The target was a Tudor-knot domain-containing protein from Strongyloidea.

Target sequence: MGAKKDMKKYEVNEKVLCKHGQYYYEAKIIEIAEEDGETVYIVHYQGWHKRYDERITASETAEMFLPFTEENVARCKVGLVTFVIM

Starting minibinder: PKELLRELISIAKELKRKVEKGEFDDEMMFPTFGRIFDAMFELRSKISGDDFRRLAKIIQSIQETDPEDKVEFNYYVDKFIKAVKEILARQ

Predicted starting complex, target first:
Amino acid sequence: MGAKKDMKKYEVNEKVLCKHGQYYYEAKIIEIAEEDGETVYIVHYQGWHKRYDERITASETAEMFLPFTEENVARCKVGLVTFVIM
Amino acid sequence: PKELLRELISIAKELKRKVEKGEFDDEMMFPTFGRIFDAMFELRSKISGDDFRRLAKIIQSIQETDPEDKVEFNYYVDKFIKAVKEILARQ
């Protein structure tokens, strides 16, 4: 029997890396909603206008979210808005 | 670094044209910035730190501006193009 993929539950104000193409973007969960019986996370991309806020269904998170950690930031191509800080 | 700087100008001009014509959508913005980040990542070791930070700061301003505010959005895109051209002229 293969291991089931564990689905992490996310919380409001939790930071994640969210995937778009080959880049991951720093994002924060700003709202959790229920739509058609499914949990939906609303994310805001740090340093982007709020018009780009995005709905991510719970089932999509396994592919699209990574924990926001120094390891993942270092391992992934990250679209860093904060180039100026460095 | 000349080729990368010219590529940045080309991407920025394309973005400006699409916004002026109302032909953008939100899904095109992430891929467009991905192309910009590809070029910026390669430029990081090939231009001065001050030049890199100048460009990155303007990119941040573009990302934070609603493209529906065309006057303000295009101000920052034009600022970016001007900065890239100034850097290119010094290469």

Every structure and binding effect described here was predicted by computer, not measured.

The first variant carried Phe37Asn in the binder's second helix, where the phenylalanine had rested against the target's Tyr23, Tyr25 and Gly79. Computed binding held about level, so the starting design remained the reference, the one to build on and beat. The asparagine touched target Tyr23 and Leu80 and hydrogen-bonded to Tyr25 and the Leu80 backbone, which probably made up for the missing ring.

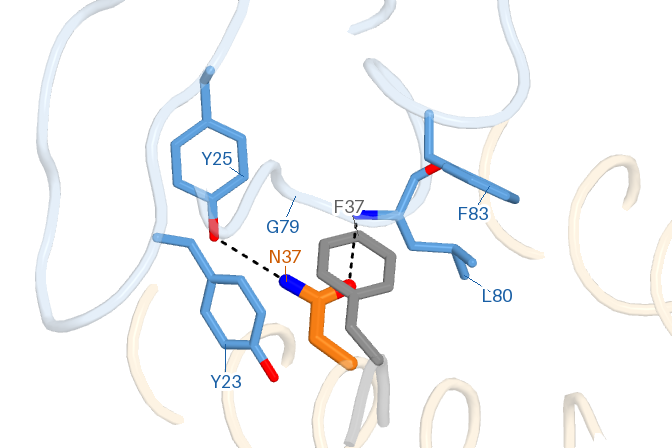
Phe37Asn, with the old side chain in gray, the new one in orange, and target residues including Tyr23, Tyr25 and Leu80 in blue. Here and below, any dashes link polar atoms that lie close in one sampled model; the discussion ignores those that don't recur across predictions.

Asp66Leu changed a binder loop residue that had leaned on the target's His49 and formed a salt bridge with its Arg51. The modelled interaction got much weaker. Leucine still reached both residues but could not pair with arginine's positive charge, suggesting that the charge mattered more than simply filling the space.

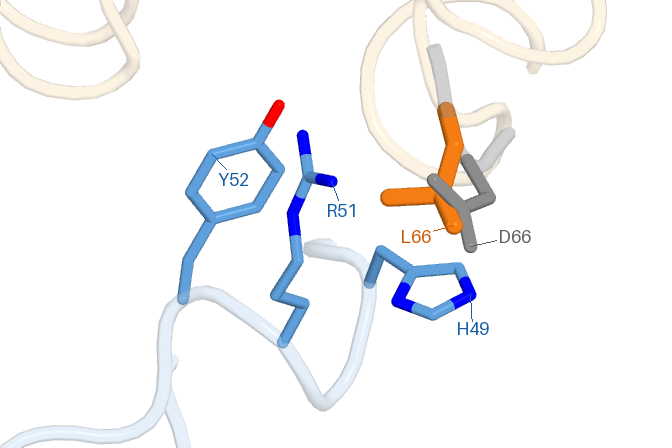
Asp66Leu beside target His49, Arg51 and Tyr52.

Asp38Met, Lys57Trp and Gln63Tyr came together. In the second helix, Asp38 had hydrogen-bonded to target Tyr23 and paired with target Lys77. In the third, Lys57 had no lasting contact, while Gln63 lay against target Trp48 and shared a backbone hydrogen bond with His49. This variant underperformed badly in silico. It could not be placed reliably on the target, so its contacts offered no explanation.

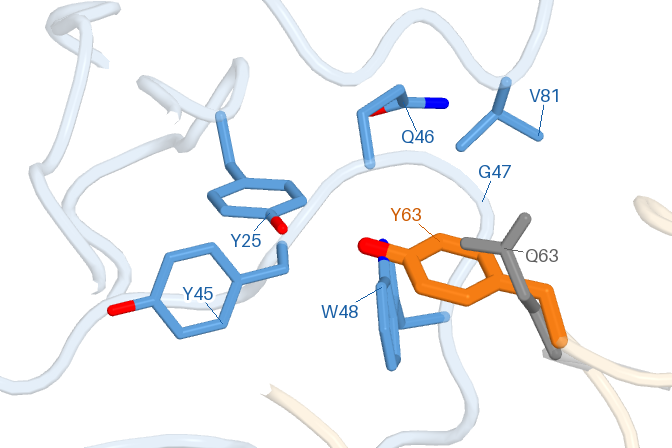
Gln63Tyr, overlaid on the reference's pose, near target Gly47, Trp48 and Val81.

Glu64Leu replaced a third-helix glutamate that touched the target's Gly47. The swap was expected to leave affinity about the same. Leucine kept that contact and also reached target Trp48, but the extra hydrophobic contact apparently offered no net gain.

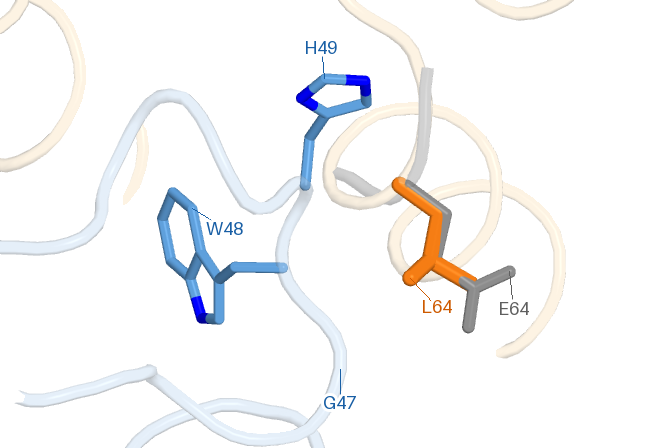
Glu64Leu with target Gly47, Trp48 and His49.

The next variant combined Phe37Tyr, Asp38Met and Pro67Trp. The original phenylalanine and aspartate both met target Tyr23, and the loop proline sat against target Arg51. Computed binding went down. The new tyrosine traded target Tyr23 for Trp48, the tryptophan added target Tyr52, and the methionine touched Tyr23 without the aspartate's hydrogen bonds or its salt bridge to Lys77. Losing those polar links was a plausible cause, though none of the swaps was tested alone.

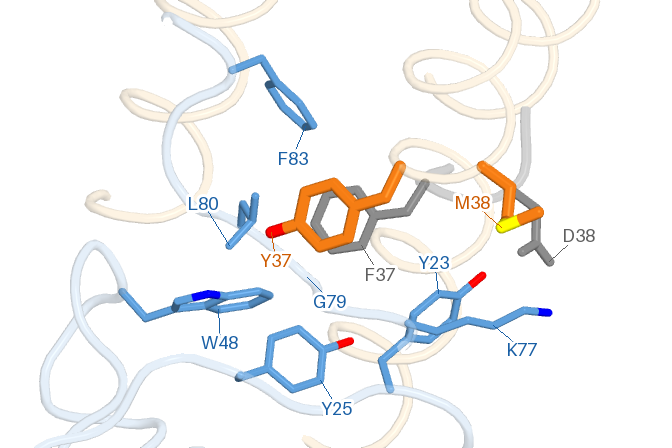
Phe37Tyr and Asp38Met among target Tyr23, Tyr25, Trp48 and Lys77.

Phe52Glu put a charge in the third helix, where the ring had contacted the target's Phe83. The modelled interaction was essentially unchanged. Glutamate found no regular partner, so the original contact seemed dispensable.

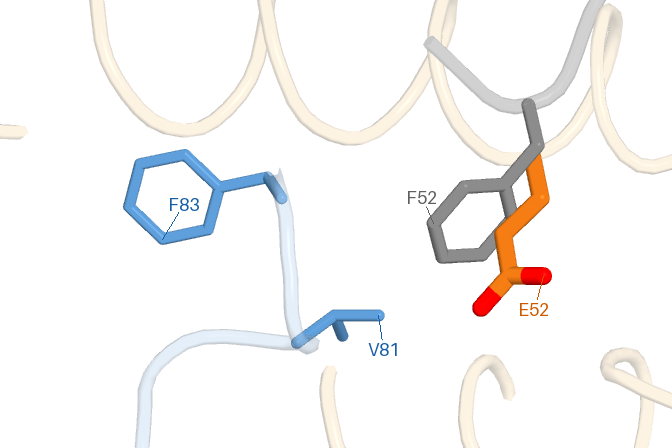
Phe52Glu near target Val81 and Phe83.

Asp38Glu added one carbon to the side chain that engaged target Tyr23 and Lys77. This was expected to reduce affinity. Glutamate preserved the salt bridge and a hydrogen bond to Tyr23, but lost the backbone hydrogen bond and the close fit against that tyrosine. The site appeared to care about length as well as charge.

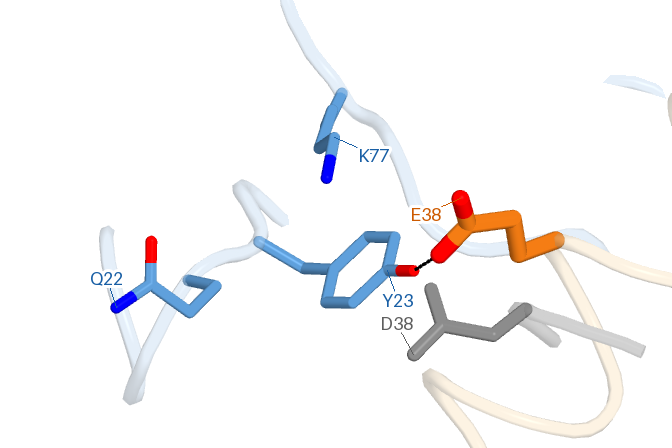
Asp38Glu facing target Gln22, Tyr23 and Lys77.

Phe24Gln altered a binder loop residue that only grazed the target's Arg51. The variant underperformed the reference in silico. Glutamine gained a backbone hydrogen bond with Arg51, but binder Met29 slipped off target Tyr52, and binder Asp38 no longer nestled against Tyr23. The phenylalanine may have helped position the neighboring helix.

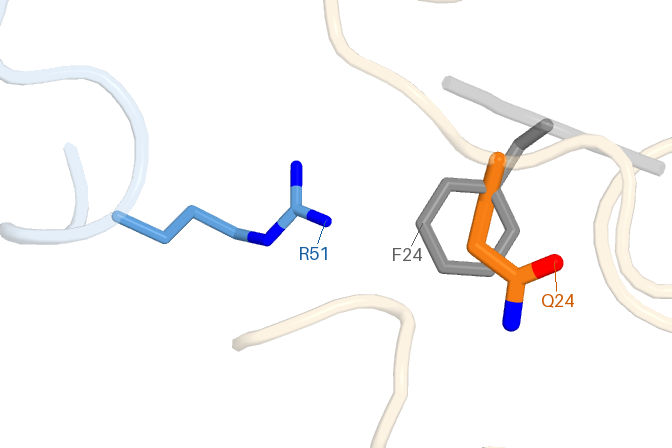
Phe24Gln next to target Arg51.

Phe37Leu, Met40Val and Glu64Thr were tried as a set. Phe37 had spanned target Tyr23, Tyr25 and Gly79, Met40 in the same helix had no consistent partner, and Glu64 had touched target Gly47. The modelled interaction got weaker. Leucine retained only Tyr25, while contacts at the other two positions stayed as they were. Reduced coverage at position 37, without asparagine's compensating hydrogen bonds, was one possible reason.

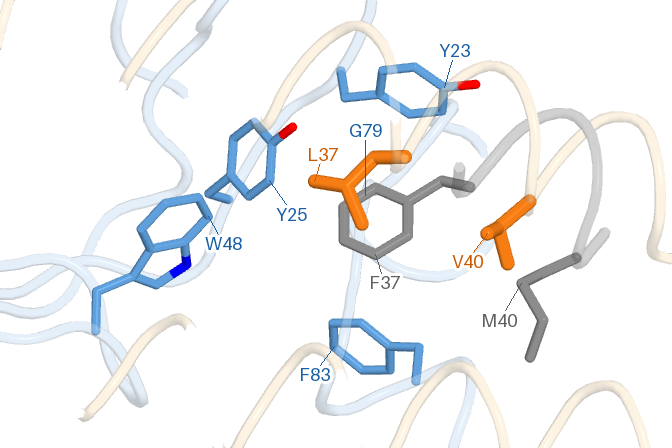
Phe37Leu and Met40Val with target Tyr23, Tyr25, Gly79 and Phe83.

Arg53Lys exchanged one positive residue for another at a third-helix position with no persistent hold on the target. Computed binding hardly moved. Lysine made no lasting contact either, as might be expected of a conservative swap outside the interface.

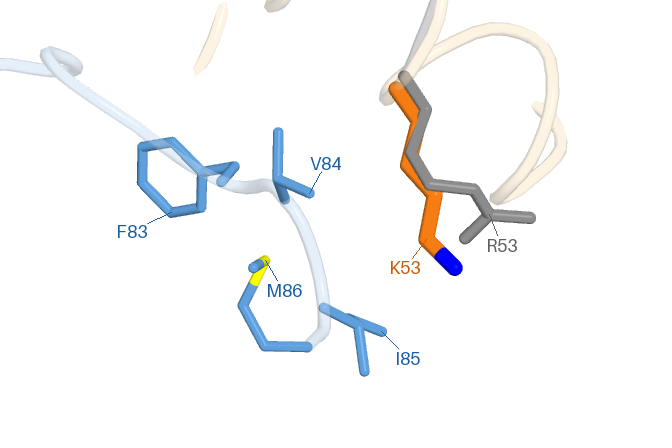
Arg53Lys near target Phe83, Val84, Ile85 and Met86.

Pro31Glu removed a second-helix proline that also lacked a regular target partner. This variant outperformed the starting design in silico and became the reference. The glutamate itself made no stable contact, but its neighbors shifted: binder Glu27 hydrogen-bonded to target His20, Phe30 reached target Tyr52, and Phe37 reached target Trp48, although Asp38 sat less snugly on target Tyr23. Proline cannot donate a helix's usual backbone hydrogen bond, so replacing it may have steadied the helix carrying these residues.

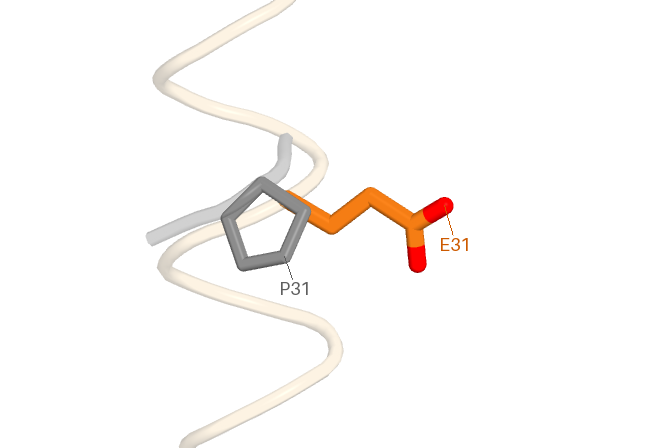
Pro31Glu, with no target residue close enough to be drawn.

With Glu31 carried forward, the next variant added Phe24Ile, Phe37Met and Pro67Val. Phe24 had brushed target Arg51, Pro67 had rested on it, and Phe37 now covered target Tyr23, Tyr25, Trp48, Gly79 and Leu80. The combination was expected to reduce affinity. Valine kept the Arg51 contact, but isoleucine had no stable partner and methionine missed Tyr25 and Trp48. The loss of either aromatic ring could have contributed.

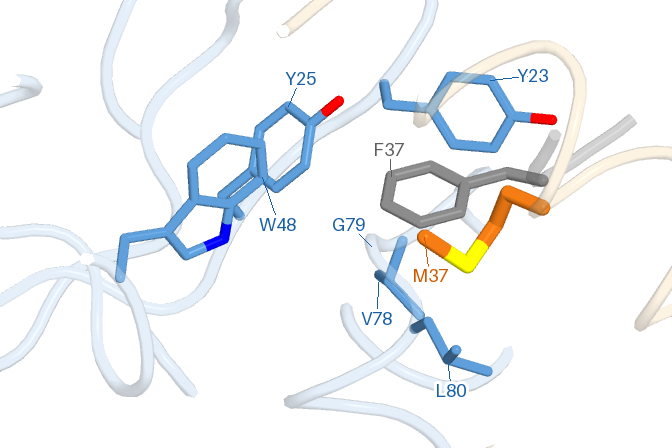
Phe37Met among target Tyr23, Tyr25, Trp48, Gly79 and Leu80.

Phe30Asn changed the second-helix residue seated among the target's His20, Tyr25, Tyr45, Trp48 and Tyr52. Computed binding went down sharply. Asparagine reached only His20, with which it formed a hydrogen bond, and binder Asp26 and Met29 both lost touch with target Tyr52. A small polar group was probably a poor substitute for a broad, flat ring in this aromatic pocket.

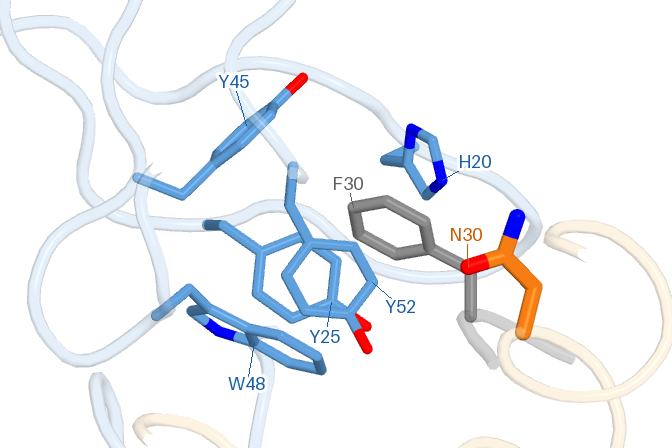
Phe30Asn with target His20, Tyr25, Tyr45, Trp48 and Tyr52.

Asp26Asn, Gly34Ala and Phe37Asn all fell along the second helix. Asp26 had formed a salt bridge with target Arg51 and touched Tyr52, Gly34 had scarcely reached target Tyr23, and Phe37 had covered the patch around target Tyr23 and Leu80. The modelled interaction got much stronger, and this variant became the reference.

Asn26 hydrogen-bonded to both the side chain and the backbone of target Arg51, Ala34 settled against target Tyr23, and Asn37 hydrogen-bonded to the backbone of target Leu80. Alanine favors a helix more than glycine does, so it may have added rigidity as well as contact. Phe37Asn alone had been neutral in the starting design, which pointed toward the other swaps or a joint effect without singling any out.

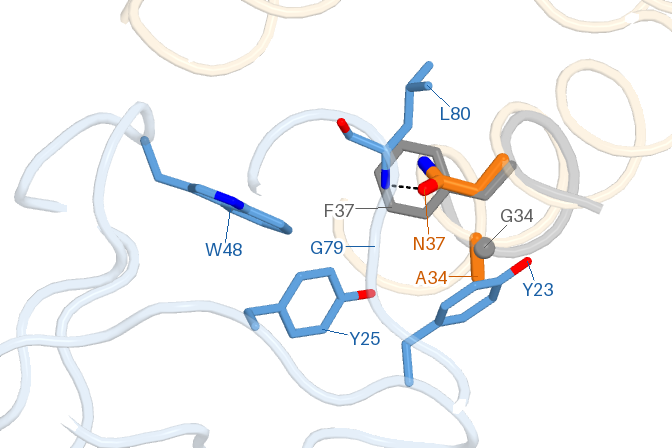
Phe37Asn and Gly34Ala beside target Tyr23, Tyr25 and Leu80.

Phe24Gly, Met29Arg and Gln63Phe were made on this new reference. Phe24 had skimmed target Arg51, Met29 had lain against target Tyr52, and Gln63 had engaged target Trp48, His49 and Val81. In silico, the variant underperformed by a wide margin. Phe63 preserved the glutamine's contacts, but Gly24 had no lasting partner, Arg29 sat close to the similarly positive target Arg51, and binder Asp38 lost its salt bridge. Charge repulsion and a floppier loop were both plausible contributors.

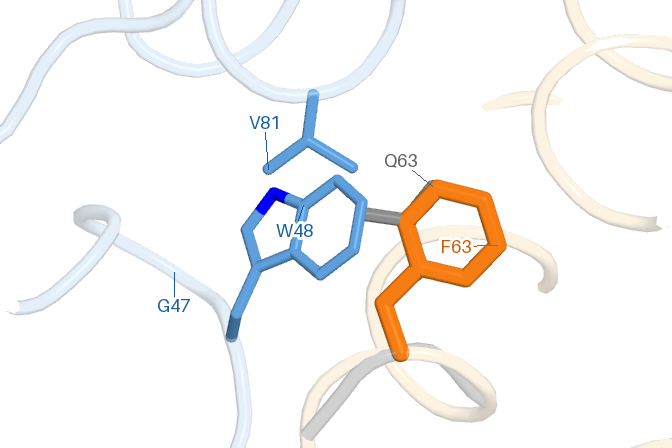
Gln63Phe near target Gly47, Trp48 and Val81.

Another variant joined Asn26Gln, Phe41Leu and Pro67Glu. Asn26 and Pro67 had both met target Arg51, while Phe41 in the second helix had bridged target Tyr23, Gly79, Leu80 and Phe83. These swaps were expected to reduce affinity greatly. Glu67 gained a salt bridge to target Arg51 and a hydrogen bond to Tyr52, but Gln26 left Arg51 for the Tyr52 backbone, and Leu41 kept only target Phe83. Binder Phe30 and Phe33 also came off target Tyr52. The scattered losses probably outweighed the new bonds.

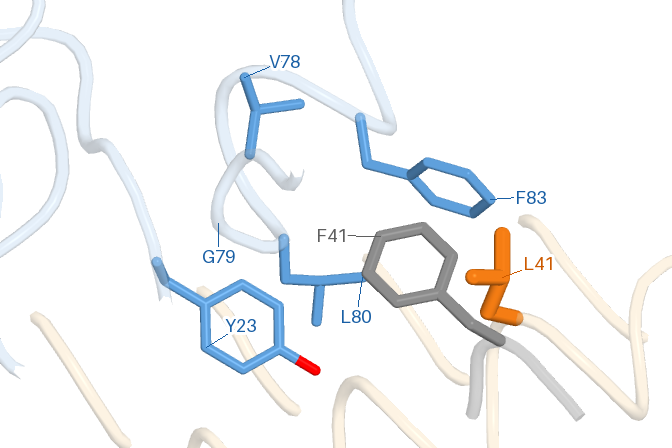
Phe41Leu with target Tyr23, Gly79, Leu80 and Phe83.

The best design overall carried Asp26Asn, Pro31Glu, Gly34Ala and Phe37Asn. It far outperformed the starting design in silico, and its interface was predicted with confidence.

Final sequence: PKELLRELISIAKELKRKVEKGEFDNEMMFETFARINDAMFELRSKISGDDFRRLAKIIQSIQETDPEDKVEFNYYVDKFIKAVKEILARQ

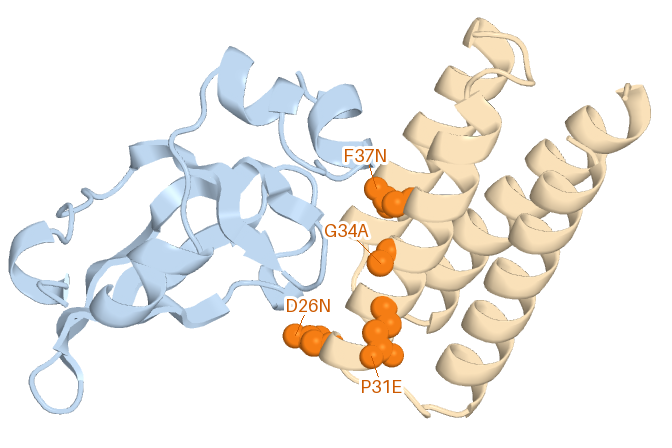
The whole final complex, with the target in pale blue, the binder in pale orange and the side chains that differ from the start as orange spheres.

For this target, the predictions favored a binder with an aromatic ring at position 30, filling the pocket around target Tyr45, Trp48 and Tyr52. They also favored aspartate at binder position 38, facing target Tyr23 and Lys77, and at 66, facing target Arg51. Binder Met29, Phe33, Phe41 and Gln63 extended the interface, though none was tested alone. The second helix did better with glutamate than proline at 31, and better again with Asn26, Ala34 and Asn37 together. Binder positions 52, 53 and 64 tolerated the single swaps tried.

The predictions argued against a small polar residue at binder position 30, a longer acid at 38, loss of the charge at 66 and removal of the loop ring at 24. More tentatively, they discouraged shrinking binder Phe41 or placing a positive charge beside the target's Arg51.